Interviewer: The target is the formate hydrogenlyase regulator HycA from Cronobacter: MILSELSQKAEFIADRHRALQTHWHTYCNTLVQAITLSRQKLHHSLGCEPQNGLCFFLFEHFAIRVEQAEGFHCRTINYLIARRDGSEETLLATAQLDAKGLLDGVVDIRDRERVLAHYLDKIGALVDGLYDAVQQDTPLRISEILAARDASSH

The starting minibinder is: PSEEEVERLRRAARRLQRLIDEGASEETIEEAAREFMDAAEEILGVDLSNVEPILSVWENEDYVYFLYIDKKGRLKWRGLPVN

The two are predicted to dock like this:
């Protein structure tokens, strides 16, 4: 391989990574604006420090994070839940962001209504599990709440 | 902050977002971003030294929000309370 061949391949790799990062930034922009417009209805609040992406408190007690997964050119978006103090951090769901700017192959990252609906589906199991635990007056442990939802979804 | 200070901050935010939407030059957007950040730091006492750059700015009755990249290249956002 000569320098000119390597340089052409390196430029292609850098361009594709830049495009993926642009899509990631666009998705976060669409989602954060959608969430903040419905913040009160979602019981989402501010003050959560993101690592790389978005972070919201839920019911002032849980932290929901939407973050780009680690790795060069990683298409995966992680949806994580923890207690407010960072304990009990658990993966809720994932999504794939492709080169066409689609979430999970179907949701346009510029479509605010569909991006919000997609997010609500990703956190739905958590909300359902919290609802069931509160209704049944059972302990609120994230791992148990999510495990109960997995069993019931069959 | 006073109503006058909040209106200055909101005006700076709206100018910044308008210039981003119009695809203004990088220099013009950087100037507007500096003006917005300086106003926020002065009026609200926040530290915005890690912001490089701002990607969008929006607002509601209670907050001025912005999405940004920090000095480590990580995507972040904040809501600045104005009510």
């Amino acid at each position: 391989m000569i320098l000119s061949e390597l340089s052409q391949k390196a430029e292609f790799i850098a361009d594709r990574h830049r495009a993926l990062q642009t899509h990631w930034h666009t998705y976060c922009n669409t989602l954060v604006q959608a969430i903040t417009l419905s913040r009160q209805k979602l019981h989402h609040s501010l003050g959560c420090e993101p690592q790389n992406g978005l972070c919201f408190f839920l019911f002032e007690h849980f932290a929901i994070r939407v973050e780009q997964a680690e790795g060069f050119h990683c298409r995966t978006i992680n949806y994580l839940i923890a207690r407010r103090d960072g304990s009990e951090e658990t993966l809720l769901a994932t999504a794939q962001l492709d080169a066409k700017g689609l979430l999970d192959g179907v949701v346009d990252i510029r479509d605010r209504e569909r991006v919000l609906a997609h997010y609500l589906d990703k956190i739905g199991a958590l909300v359902d599990g919290l609802y069931d635990a509160v209704q049944q007056d059972t302990p609120l442990r994230i791992s148990e709440i999510l495990a109960a939802r997995d069993a019931s979804s069959h | 902050p006073s109503e006058e200070e909040v209106e200055r901050l909101r005006r700076a935010a709206r100018r910044l977002q308008r210039l981003i939407d119009e695809g203004a030059s990088e220099e013009t957007i950087e100037e507007a971003a500096r003006e917005f950040m300086d106003a926020a730091e002065e009026i609200l006492g926040v530290d915005l030294s890690n912001v490089e750059p701002i990607l969008s700015v929006w607002e509601n009755e209670d907050y001025v929000y912005f999405l940004y990249i920090d000095k480590k290249g990580r995507l972040k956002w904040r809501g600045l309370p104005v009510n």

All structures and outcomes here are computed predictions, not experimental measurements.

What happens with leucine in place of the binder's Asp62?

Designer: Predicted affinity is much lower, so the starting design remains the template, the best so far. Either residue at this loop position only grazes the target's Arg39. Losing a negative charge near that arginine may matter, but the contacts alone do not explain the drop.

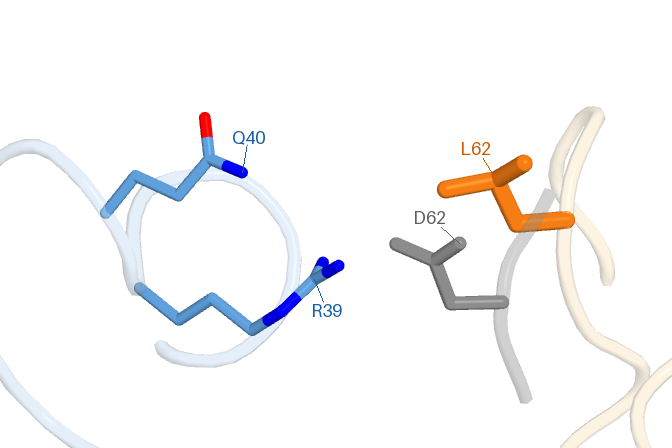
Leucine in place of Asp62 near target Arg39 and Gln40, with the old side chain gray, the new one orange and target residues blue. These views use one predicted model apiece and draw its polar contacts as dashes; only those that persist from model to model count as bonds in the text.

Interviewer: What about isoleucine in place of Tyr63, with glutamine in place of Leu75?

Designer: Computed binding goes down sharply, and the binder has no reliable placement. In the template, Tyr63 rests against target Leu46, while Leu75 nestles among target Trp24, His25, Cys28 and Gly53. A polar glutamine probably suits that patch poorly, though either mutation could be responsible.

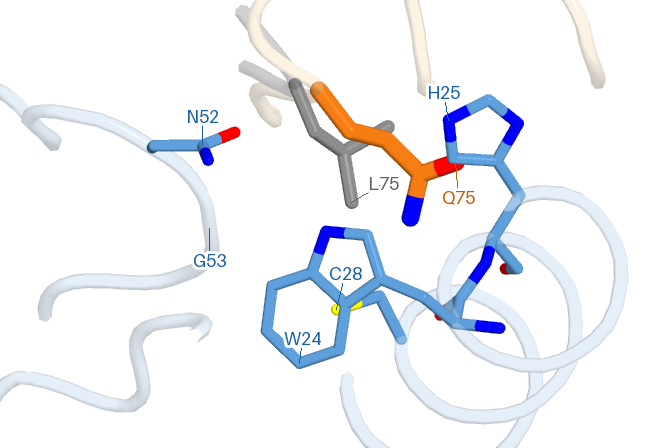
Glutamine in place of Leu75, overlaid on the template's pose, with target Trp24, His25, Cys28, Asn52 and Gly53.

Interviewer: And threonine in place of Trp58?

Designer: That is predicted to be severely damaging. Trp58, on the binder's first strand, covers target Val32 and Gln33 and hydrogen-bonds to Thr36. With threonine, no dependable binding arrangement emerges. Its short side chain presumably cannot span that stretch of helix.

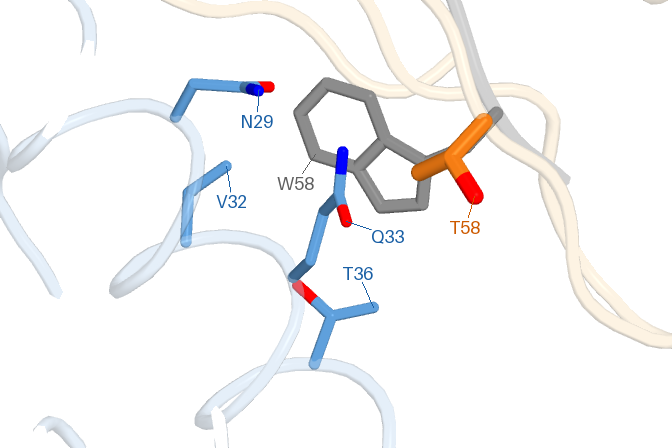
Threonine in place of Trp58, with target Asn29, Val32, Gln33 and Thr36.

Interviewer: How does phenylalanine in place of Leu75 fare?

Designer: Predicted affinity is far lower. The ring still meets target Trp24, His25 and Cys28, but this position's backbone hydrogen bonds to target Asn52 and Gly53 disappear. Binder Trp58 gains target Leu37, while binder Leu55, Lys76 and Trp77 each lose an interaction. The bulkier ring may push the third strand away from the target's loop.

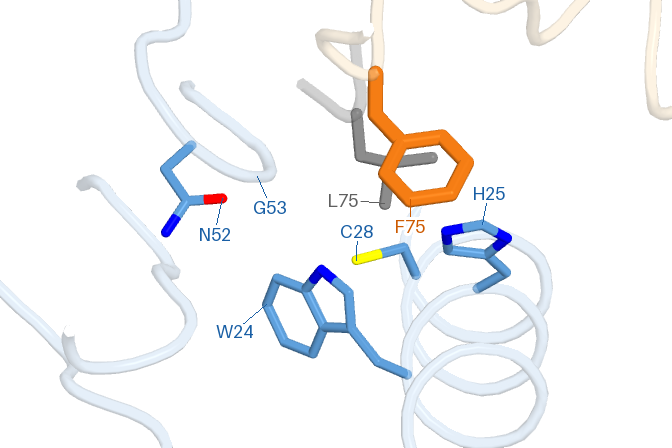
Phenylalanine in place of Leu75, with target Trp24, His25, Cys28, Asn52 and Gly53.

Interviewer: What does lysine in place of Glu26 do?

Designer: Computed binding goes up, and this becomes the template. The mutation reverses a charge on the binder's second helix, but neither residue makes lasting contact with the target, so the contacts leave the gain unexplained.

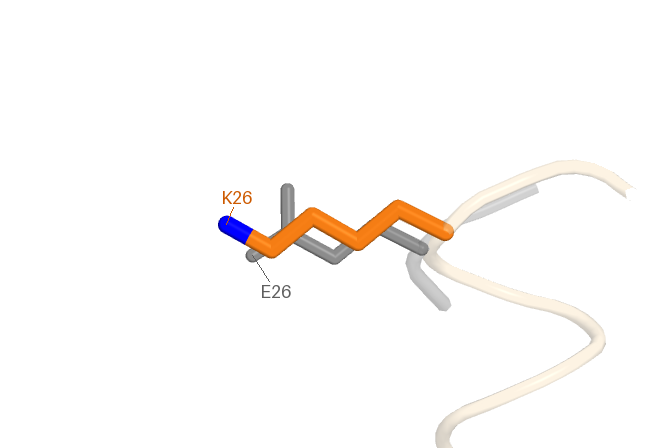
Lysine in place of Glu26, with no target residue close enough to draw.

Interviewer: Next comes glycine in place of Asp62, with glutamate in place of Tyr63.

Designer: The pair is predicted to be strongly damaging and is dropped. Position 62 has no stable target contact before or after. Glutamate gives up the tyrosine's contact with target Leu46, and binder Trp77 loses target Thr36. A carboxylate is a poor partner for leucine, though glycine could also loosen the binder's loop.

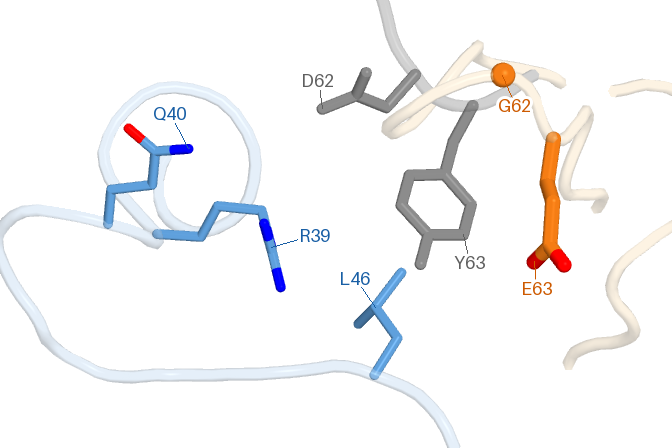
Glutamate in place of Tyr63 and glycine in place of Asp62, with target Arg39, Gln40 and Leu46.

Interviewer: What about glycine in place of Ala13, with glutamate in place of Pro53?

Designer: Predicted affinity is higher, and both join Lys26 in the template. Neither position, on the first helix and first strand respectively, consistently touches the target, yet binder Trp77 gains a hydrogen bond to the backbone of target Cys55. Replacing proline restores a backbone NH and might help the sheet settle, but this step cannot separate the two mutations.

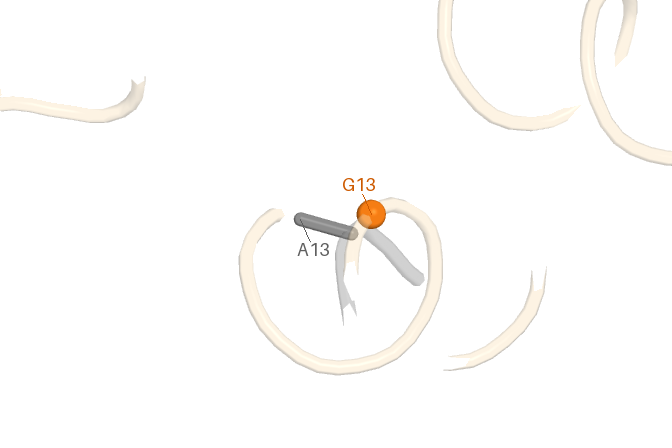
Glycine in place of Ala13, with no target residue close enough to draw.

Interviewer: And serine in place of Ile69, with glutamine in place of Arg74?

Designer: Computed binding goes down steeply, so the template stands. Serine loses the isoleucine's contact with target His25. Arginine lies against target Asn52, whereas glutamine only brushes it and Gln51. Binder Trp77 also loses its new hydrogen bond. Both replacements are smaller and may lack the reach.

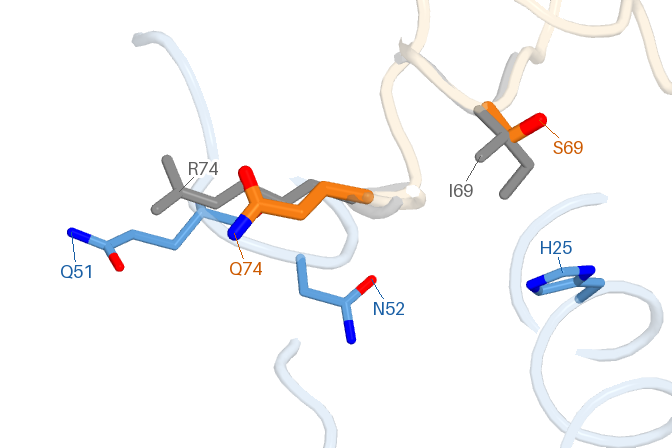
Glutamine in place of Arg74 and serine in place of Ile69, with target His25, Gln51 and Asn52.

Interviewer: What follows from arginine in place of Glu59, with asparagine in place of Gly79?

Designer: Predicted affinity is much lower. Before and after, these strand positions merely skim target Leu37 and Leu46, respectively. Binder Ser56 gains a hydrogen bond to target Gln33, but binder Tyr63 comes off Leu46. A side chain at 79 might crowd the tyrosine, although the charge reversal could also contribute.

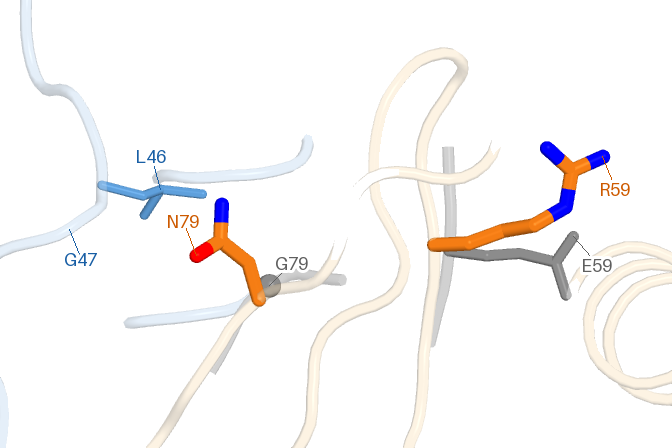
Asparagine in place of Gly79 and arginine in place of Glu59, with target Leu46 and Gly47.

Interviewer: How about isoleucine in place of Glu59, with asparagine in place of Leu67?

Designer: Together they are predicted to be very damaging, leaving the binder's position uncertain. In the template, Glu59 hardly reaches target Leu37, while Leu67, on the second strand, presses against target Asn29. Losing that nonpolar surface is a plausible cause, but is not isolated here.

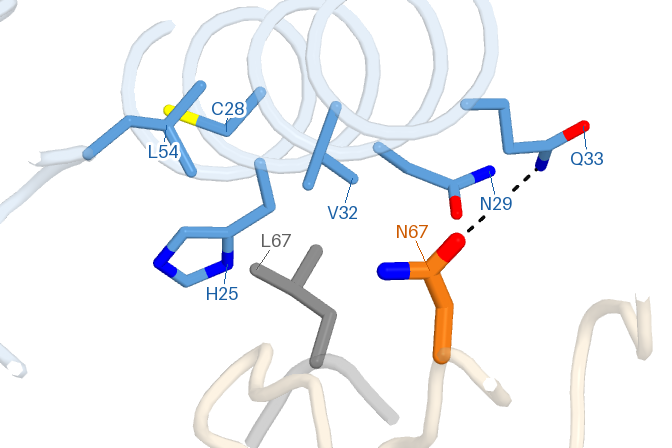
Asparagine in place of Leu67, with target His25, Cys28, Asn29, Val32, Gln33 and Leu54.

Interviewer: The next step has alanine in place of Glu4 and lysine in place of Arg74.

Designer: Predicted affinity is lower, so neither is kept. Position 4, on the first helix, has no persistent target contact. Lysine preserves the charge and the contact with target Asn52. However, binder Trp58 loses target Leu37, which it touches in the current template, and binder Trp77 loses its bond to target Cys55, suggesting a shifted fit.

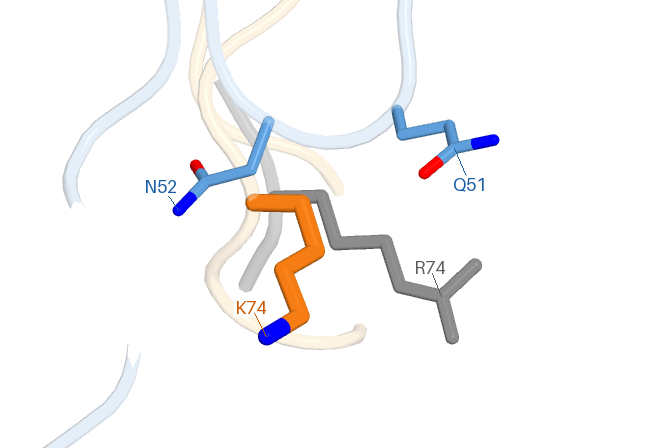
Lysine in place of Arg74, with target Gln51 and Asn52.

Interviewer: What does threonine in place of Ser56 do?

Designer: Computed binding goes down a long way. The serine, on the first strand, hydrogen-bonds to target Asn29; threonine only grazes Asn29 and Gln33. Binder Arg74 and Leu75 lose their interactions with target Asn52, and Leu75 also leaves target Trp24. The extra methyl group may misdirect the hydroxyl and tilt the sheet.

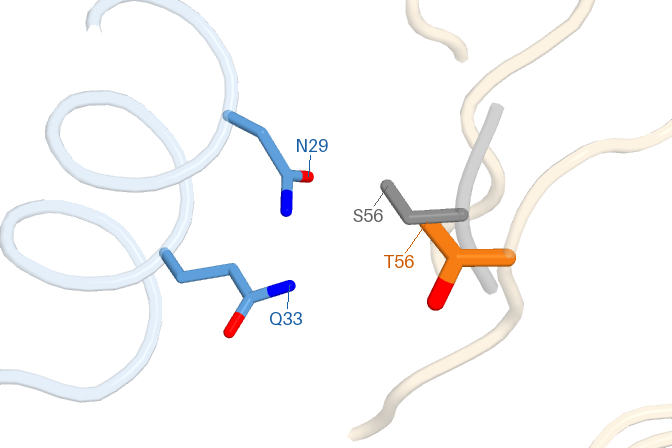
Threonine in place of Ser56, with target Asn29 and Gln33.

Interviewer: And lysine in place of Leu67, with tyrosine in place of Leu75?

Designer: Predicted affinity is far lower, with no trustworthy model of the complex. One mutation puts a charge where leucine meets target Asn29, and the other puts a large ring where leucine fits beside target Trp24 and Cys28. Either could disrupt close packing.

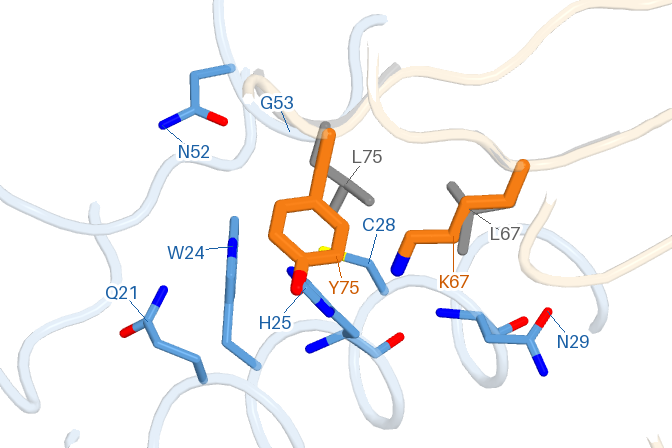
Tyrosine in place of Leu75 and lysine in place of Leu67, overlaid on the template's pose, with target Gln21, Trp24, His25, Cys28, Asn29, Asn52 and Gly53.

Interviewer: How does tryptophan in place of Tyr65 fare?

Designer: It is predicted to be damaging. Both rings at this second-strand position lie against target Thr36 and Leu46. The larger one adds no new partner, and the contacts do not reveal why it does worse.

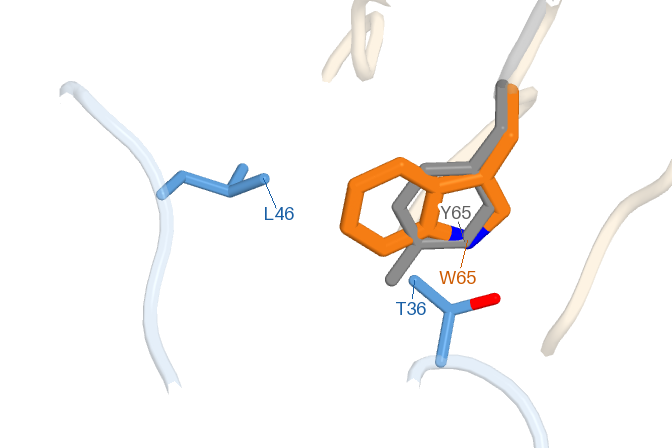
Tryptophan in place of Tyr65, with target Thr36 and Leu46.

Interviewer: What about valine in place of Trp58, with histidine in place of Arg74?

Designer: Computed binding goes down heavily, and the binder cannot be placed with confidence. Valine cannot supply the tryptophan's hydrogen bond to target Thr36 and is probably too small to cover Val32, Gln33 and Leu37. That agrees with the threonine result at 58, although replacing the arginine beside target Asn52 may add to the cost.

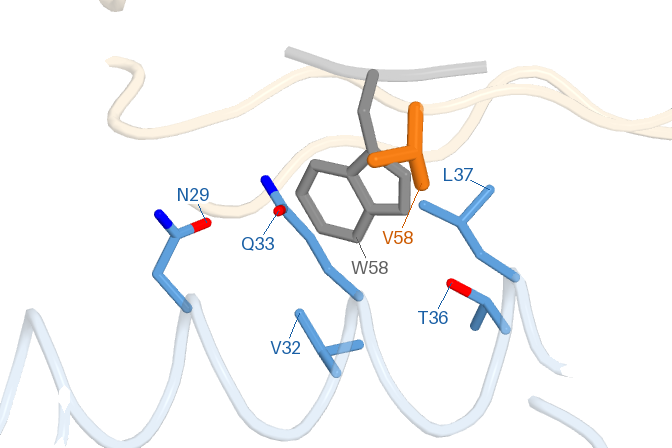
Valine in place of Trp58, with target Asn29, Val32, Gln33, Thr36 and Leu37.

Interviewer: And tyrosine in place of Ile69?

Designer: Predicted affinity is much lower, and the template is unchanged. Isoleucine sits against target His25, whereas tyrosine scarcely meets it, and binder Arg74 loses target Asn52. Since serine also loses the His25 contact, this second-strand site seems to suit a medium-sized aliphatic side chain.

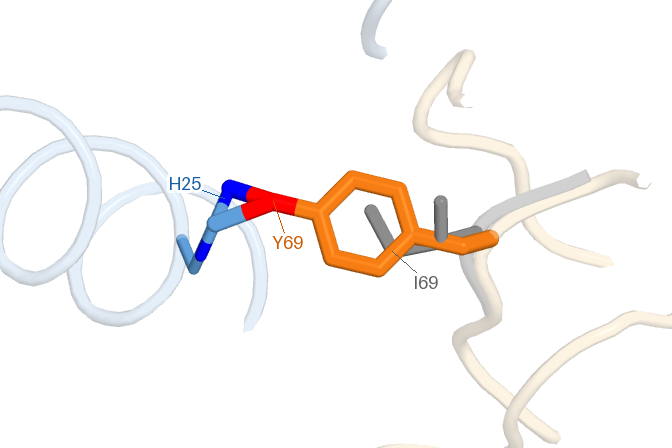
Tyrosine in place of Ile69, with target His25.

Interviewer: Which design comes out best overall?

Designer: The one with glycine in place of Ala13, lysine in place of Glu26 and glutamate in place of Pro53. Its predicted affinity is far higher than at the start, and its interface is modelled with confidence: PSEEEVERLRRAGRRLQRLIDEGASKETIEEAAREFMDAAEEILGVDLSNVEEILSVWENEDYVYFLYIDKKGRLKWRGLPVN

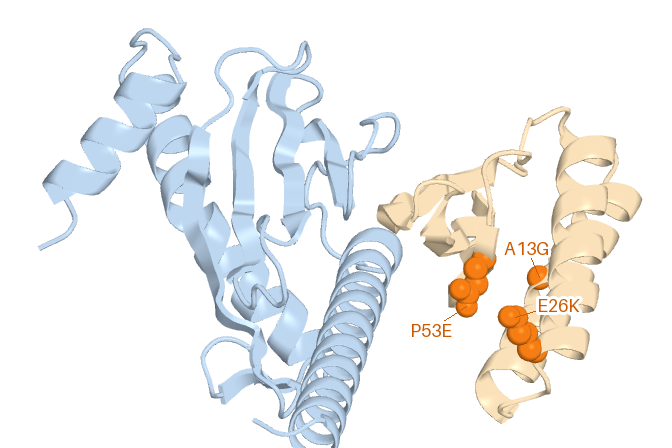
The final complex, with the target pale blue, the binder pale orange and side chains that differ from the start as orange spheres.

Interviewer: So what does this target want from a binder?

Designer: The predictions favor a largely nonpolar sheet face with closely fitted side chains. Binder Trp58 supplies a broad ring and a hydrogen bond against the target's helix. Leu75 fits beside target Trp24 and Cys28 while its backbone bonds to the loop at Asn52 and Gly53. Binder Trp77, never mutated here, spans target Val32, Thr36, Leu46, Leu54 and Phe56.

Around these, the favored binder has tyrosines at 63 and 65 against target Leu46, aliphatic residues at 55, 67 and 69 along target His25 and Asn29, a small hydrogen-bonding serine at 56, and arginine at 74 beside target Asn52. It also keeps Asp62.

The predictions argue against shrinking Trp58 or enlarging positions 56, 65, 69 and 75. Polar replacements on this face also look unfavorable, though that evidence comes mostly from paired mutations. The computed gains all come from positions without steady target contact, leaving the contacting side chains in place.